Side-chain replacements in a nanobody against ribosomal protein bS6

The target is small ribosomal subunit protein bS6 from Eubacteriales: MRSYETLFVLKPDLDEETTVAAVDKIAELIQQVKGTVEQVSRWGKKRLAYEIQDFREGYYTLILFQGLPETVKELDRVMRLSDGVLRHTIVRRDAD

The starting binder is a nanobody (VHH): EVQLVESGGGLVQAGGSLRLSCVASGITVEDSPLAWYRQPPGNERDWVATIFQDTRSYADSVKGRFTVSRDNAKNTLYLQMNSLEPEDTATYYCWDYENKIWGQGTLVTVSS

The site lies mostly on the target's β-strands, where W43, Y60, L7, L62 and V91 offer hydrophobic surface among basic K46, R47 and R87 and polar E5, Q39 and S41. Numbering is sequential along each chain, with no antibody scheme. None of these binders has been made or tested, so all structures and binding effects are predictions.

1. As far as predicted binding goes, Q53R is very detrimental. The binder's Q53, in CDR2, lies against target K46 and R47 and hydrogen-bonds to the R47 backbone. The candidate has no reliable pose, but an arginine would plausibly be repelled by these two basic residues.

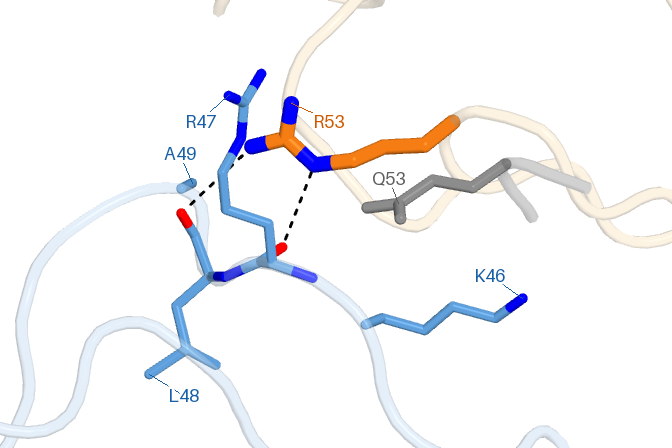
Q53R, with the old side chain gray, the new one orange, and target K46, R47, L48 and A49 blue. Throughout, dashed lines are the polar contacts of just the one model drawn; some don't hold up in repeat predictions, and the text doesn't count them.

2. T50M/T55W/W95M versus the working design: predicted advantage to the working design. Binder T50 touches target W43, binder T55 hydrogen-bonds to target K46, and W95 in CDR3 meets target E5 and V91. Enlarging both threonines may crowd CDR2, although the candidate's placement is too uncertain to tell.

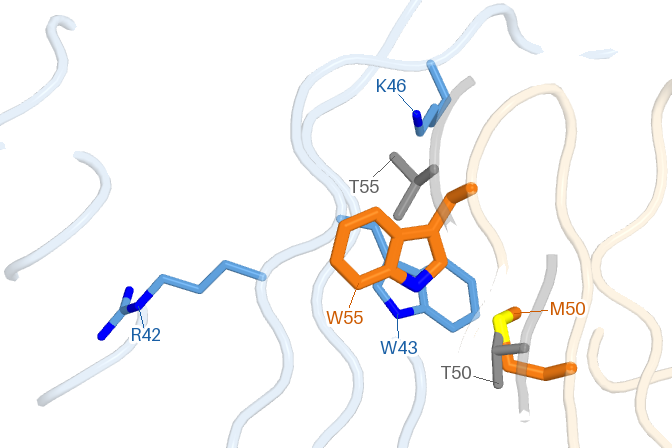
T55W and T50M with target R42, W43 and K46.

3. Basically, F52I/Y97F/E98W leaves predicted binding about where it is, and is not kept. Binder positions 52 and 97 retain their partners. In CDR3, W98 gives up a salt bridge to target R87 and a hydrogen bond to Y60 for broad packing that includes target L7, V9 and T89. Gains and losses may cancel.

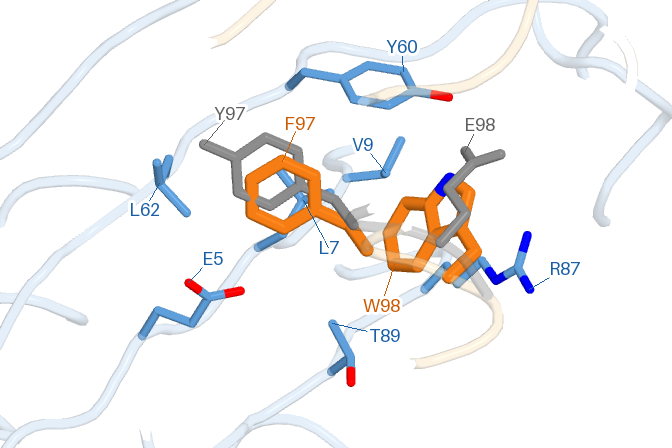
E98W and Y97F with target E5, L7, V9, Y60, L62, R87 and T89.

4. D31E/T50F/Q53D greatly weakens predicted binding. It alters the salt bridge from CDR1's D31 to target R47, along with the contacts of binder T50 and Q53 on target W43, K46 and R47. Extra acid looks reasonable beside that basic patch, yet no dependable pose emerges, and the cause stays open.

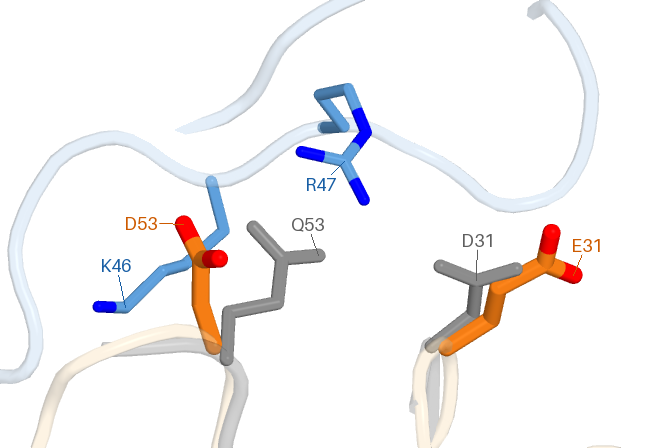
Q53D and D31E, laid onto the earlier design's pose, with target K46 and R47.

5. Where F52I/S57D/Y97F is made, predicted affinity climbs, and this becomes the working design. S57 in CDR2 only grazes target W43, whereas D57 rests against it and hydrogen-bonds to both W43 and S41. Binder I52 and F97 keep their predecessors' partners. The new bonds are a likely explanation, though S57D is never tested alone.

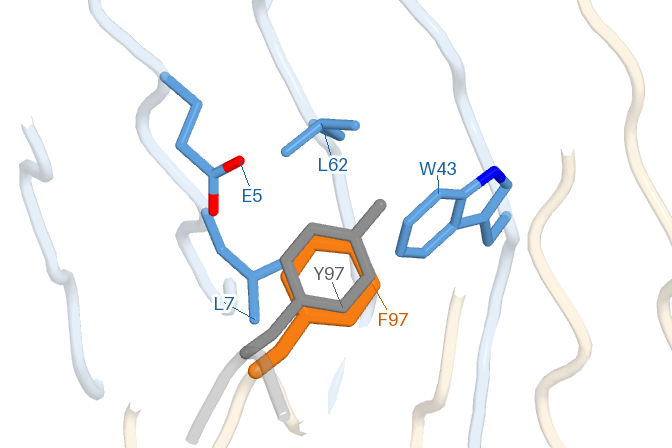
Y97F with target E5, L7, W43 and L62.

6. For modelled binding, P33R/D54Y/F97L is strongly detrimental. It removes binder D54's salt bridge to target K46 and the CDR3 ring that covers target E5, L7, W43 and L62. It also puts a long cation in CDR1, where proline just brushes target Y60. Without a trustworthy pose, any of these could be responsible.

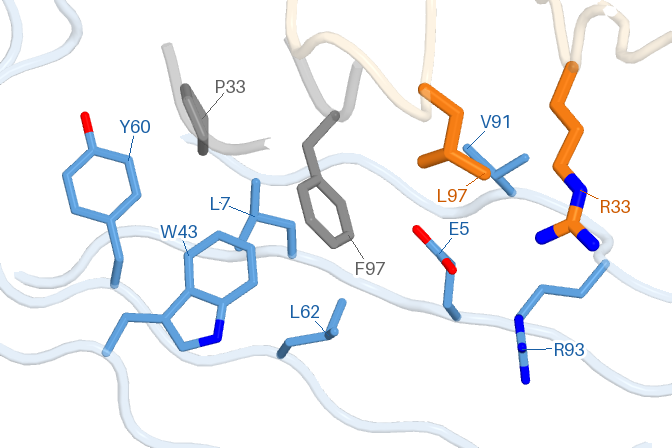
F97L and P33R with target residues including L7, W43, Y60 and L62.

7. D54T/E98D/K100Y against the working design: a large predicted advantage to the working design. There, binder D54 and E98 pair with target K46 and R87, and binder K100 touches target V91. Removing one acid and shortening the other may loosen both pairs, but the candidate cannot be placed reliably.

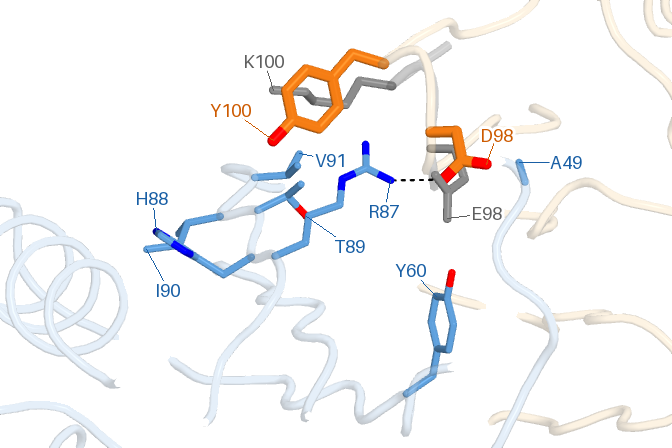
E98D and K100Y with target residues including Y60, R87, T89 and V91.

8. D54I/T55S/F97V pushes predicted binding far downward. Isoleucine cannot form a salt bridge with target K46, that lysine's hydrogen-bond partner on the binder changes too, and valine probably cannot span target L7, W43 and L62 as a ring does. These are inferences from the old contacts, since the new pose is uncertain.

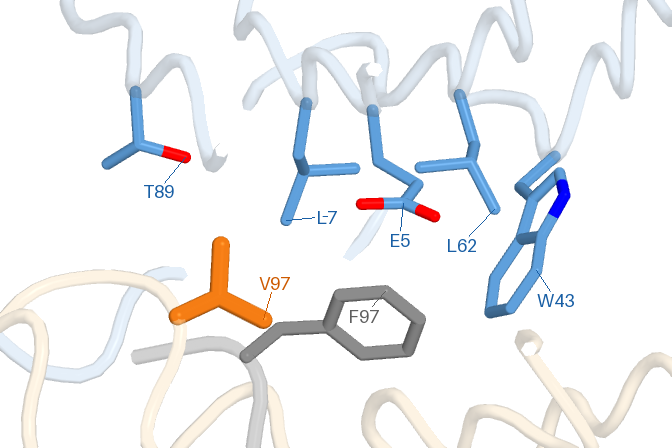
F97V with target E5, L7, W43, L62 and T89.

9. P33E/T50G/T55D sharply weakens computed binding. Glycine removes the side chain that binder T50 sets against target W43, and binder T55, bonded to target K46, is replaced again. Losing a proline while adding a glycine may also make the loops floppier, but there is no firm pose to check.

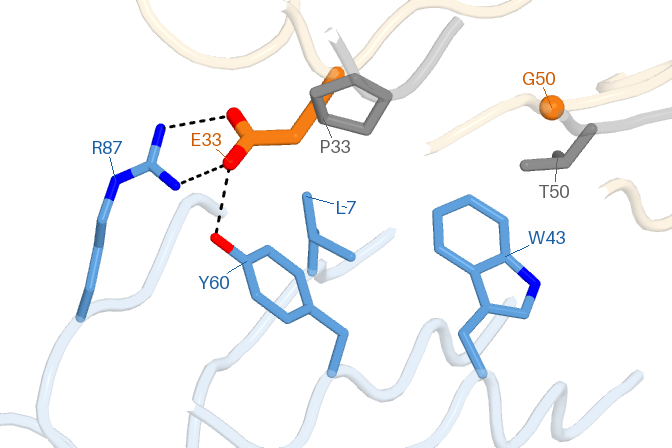
P33E and T50G with target L7, W43, Y60 and R87.

10. With F97Y, expected affinity climbs, so the original tyrosine returns to the working design. The ring stays on target L7 and W43, while its contacts with E5 and L62 drop out, as does binder K100's with target V91. This single replacement favors the hydroxyl, although these contacts do not explain why.

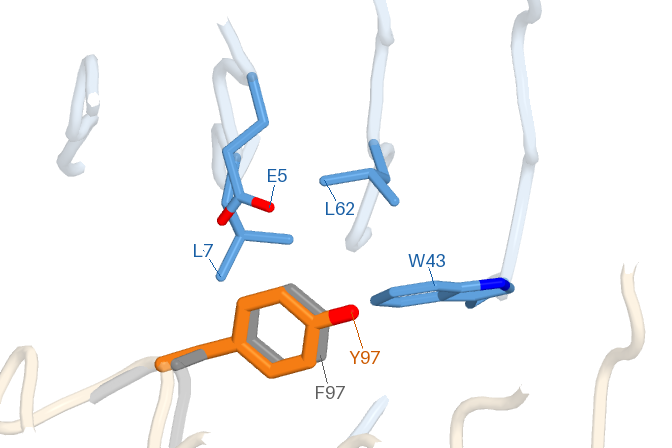
F97Y with target E5, L7, W43 and L62.

11. As far as predicted binding goes, I52L/D57E/E98S is beneficial, and all three are carried forward. Binder E57, one carbon longer than aspartate, keeps the bonds to target S41 and W43, adds one to Q39 and reaches L62. Binder L52 still covers target W43, K46 and Y60, while binder S98 holds target R87 by a hydrogen bond instead of a salt bridge. The pose shifts, pairing CDR1's E30 and D31 with target R47 and giving up some other contacts, including binder W95's bond to target E5. No one replacement can take the credit.

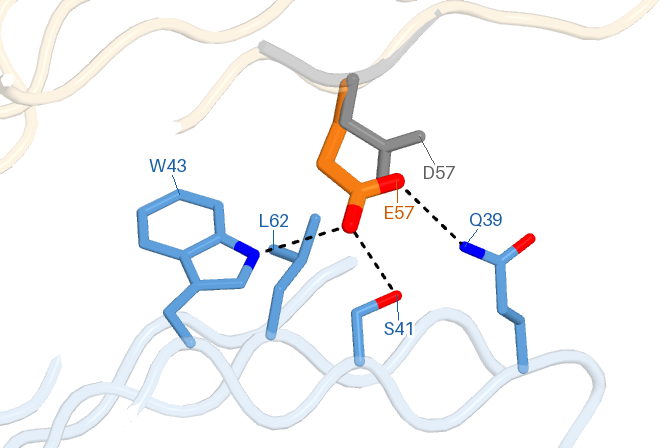
D57E, with the old binder laid onto the new pose, beside target Q39, S41, W43 and L62.

12. P33I/L52F/E57A versus the working design: the working design comes out ahead in predicted binding. Binder F52 keeps the same partners, and position 33 moves from target L7 to W43. Binder A57 still touches target W43 but makes no hydrogen bonds. The pose shifts and CDR1's salt bridges to target R47 vanish, so lost polar contacts are the likely cost.

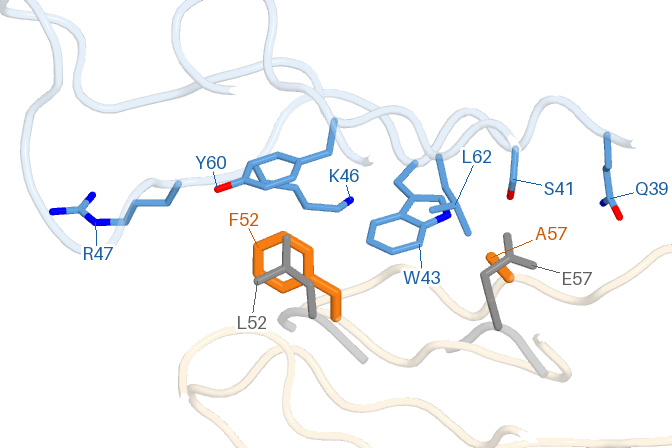
L52F and E57A with target residues including Q39, S41, W43, K46 and Y60.

13. Basically, K100S pushes predicted binding downward. K100 in CDR3 leans on target T89, which serine scarcely reaches. With no salt bridge involved, the lysine probably contributes through its length.

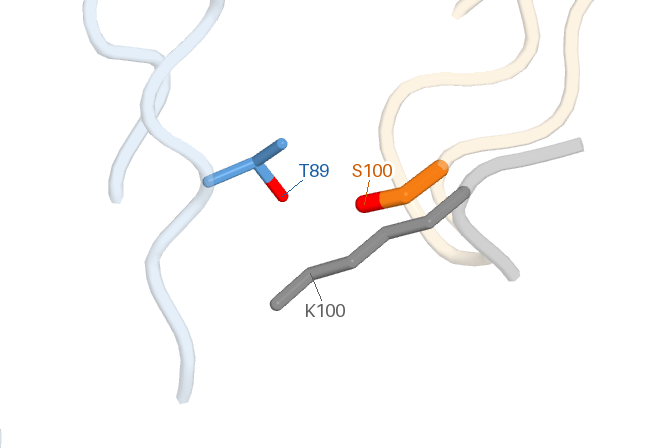
K100S with target T89.

14. D31W greatly weakens predicted binding. Tryptophan still lies against target R47 and A49 but cannot form the salt bridge to R47, and binder E30 loses its own as well. Binder E44 also loses its pairing with target R92, while binder D54 gains one with target K46. Charge seems to matter more than bulk here.

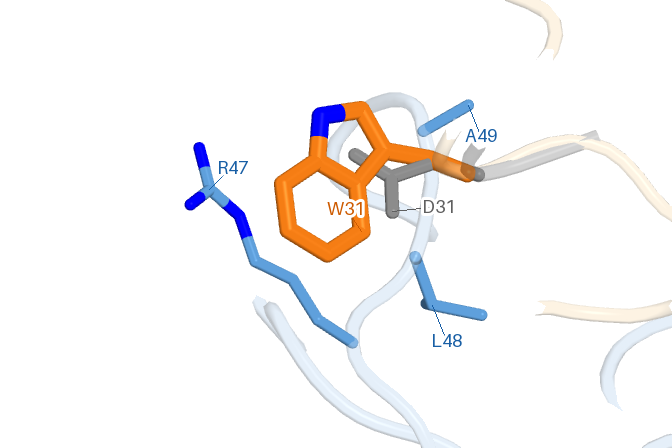
D31W with target R47, L48 and A49.

15. Where E57R is made, modelled affinity falls steeply. Arginine keeps a hydrogen bond to target S41 but loses those to Q39 and W43, plus the packing on W43 and L62. The indole NH of W43 needs an acceptor, which may be why a carboxylate suits this spot and a guanidinium does not.

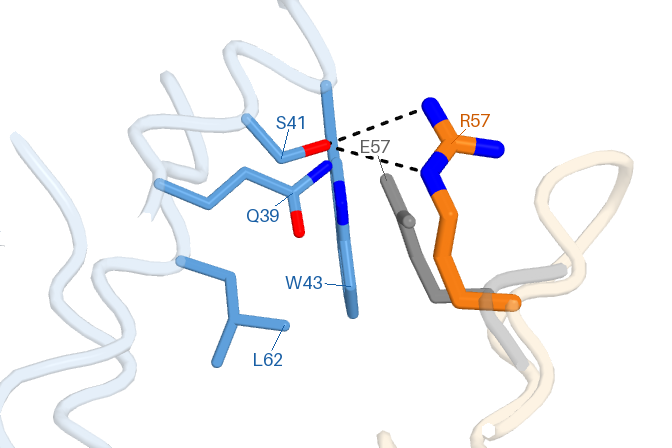
E57R with target Q39, S41, W43 and L62.

16. For predicted binding, P33V is highly detrimental. Valine keeps the contact with target L7 and adds W43, but binder E57 loses its bond to W43, and binder D31 and Y97 lose packing on target R47 and V91, respectively. Proline may hold CDR1 in a shape that lets these other residues seat.

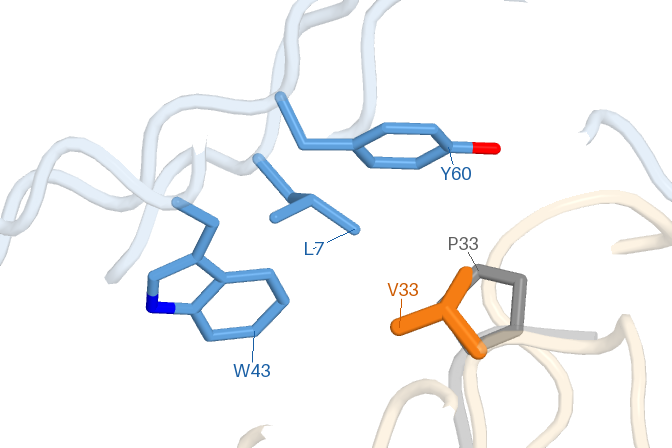
P33V with target L7, W43 and Y60.

The best design is candidate 11, which differs from the start by F52L/S57E/E98S and is predicted to bind far better: EVQLVESGGGLVQAGGSLRLSCVASGITVEDSPLAWYRQPPGNERDWVATILQDTREYADSVKGRFTVSRDNAKNTLYLQMNSLEPEDTATYYCWDYSNKIWGQGTLVTVSS

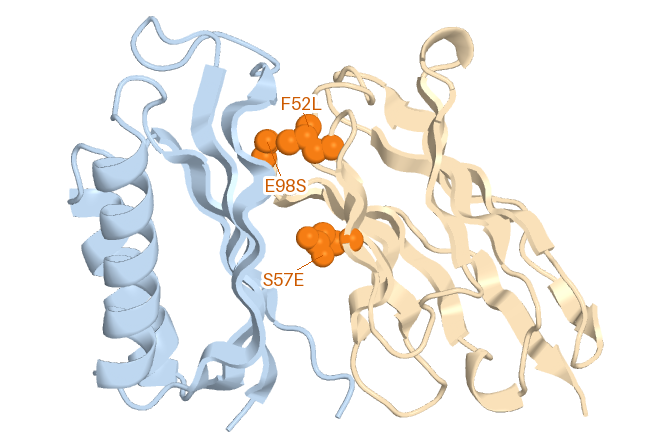
The final complex, with the target pale blue, the binder pale orange and the side chains that differ from the start as orange spheres.

The predictions favor a binder that surrounds target W43, using T50, a hydrophobic residue at 52 and an acid at 57, where glutamate also reaches target Q39. Against target K46 and R47, they favor binder acids at 30 and 31 and the neutral hydrogen-bonding Q53 and T55. In CDR3 they prefer tyrosine at 97, which in the final model hydrogen-bonds to target E5 and covers L7, T89 and V91, and lysine over serine at 100. Binder position 98 appears more tolerant.

They argue against arginine at binder 53 or 57, tryptophan at 31 and valine in place of P33. Every candidate that replaces binder T50 or D54, or removes the ring at 97, also fares worse, though always alongside other replacements, so those cautions are less certain.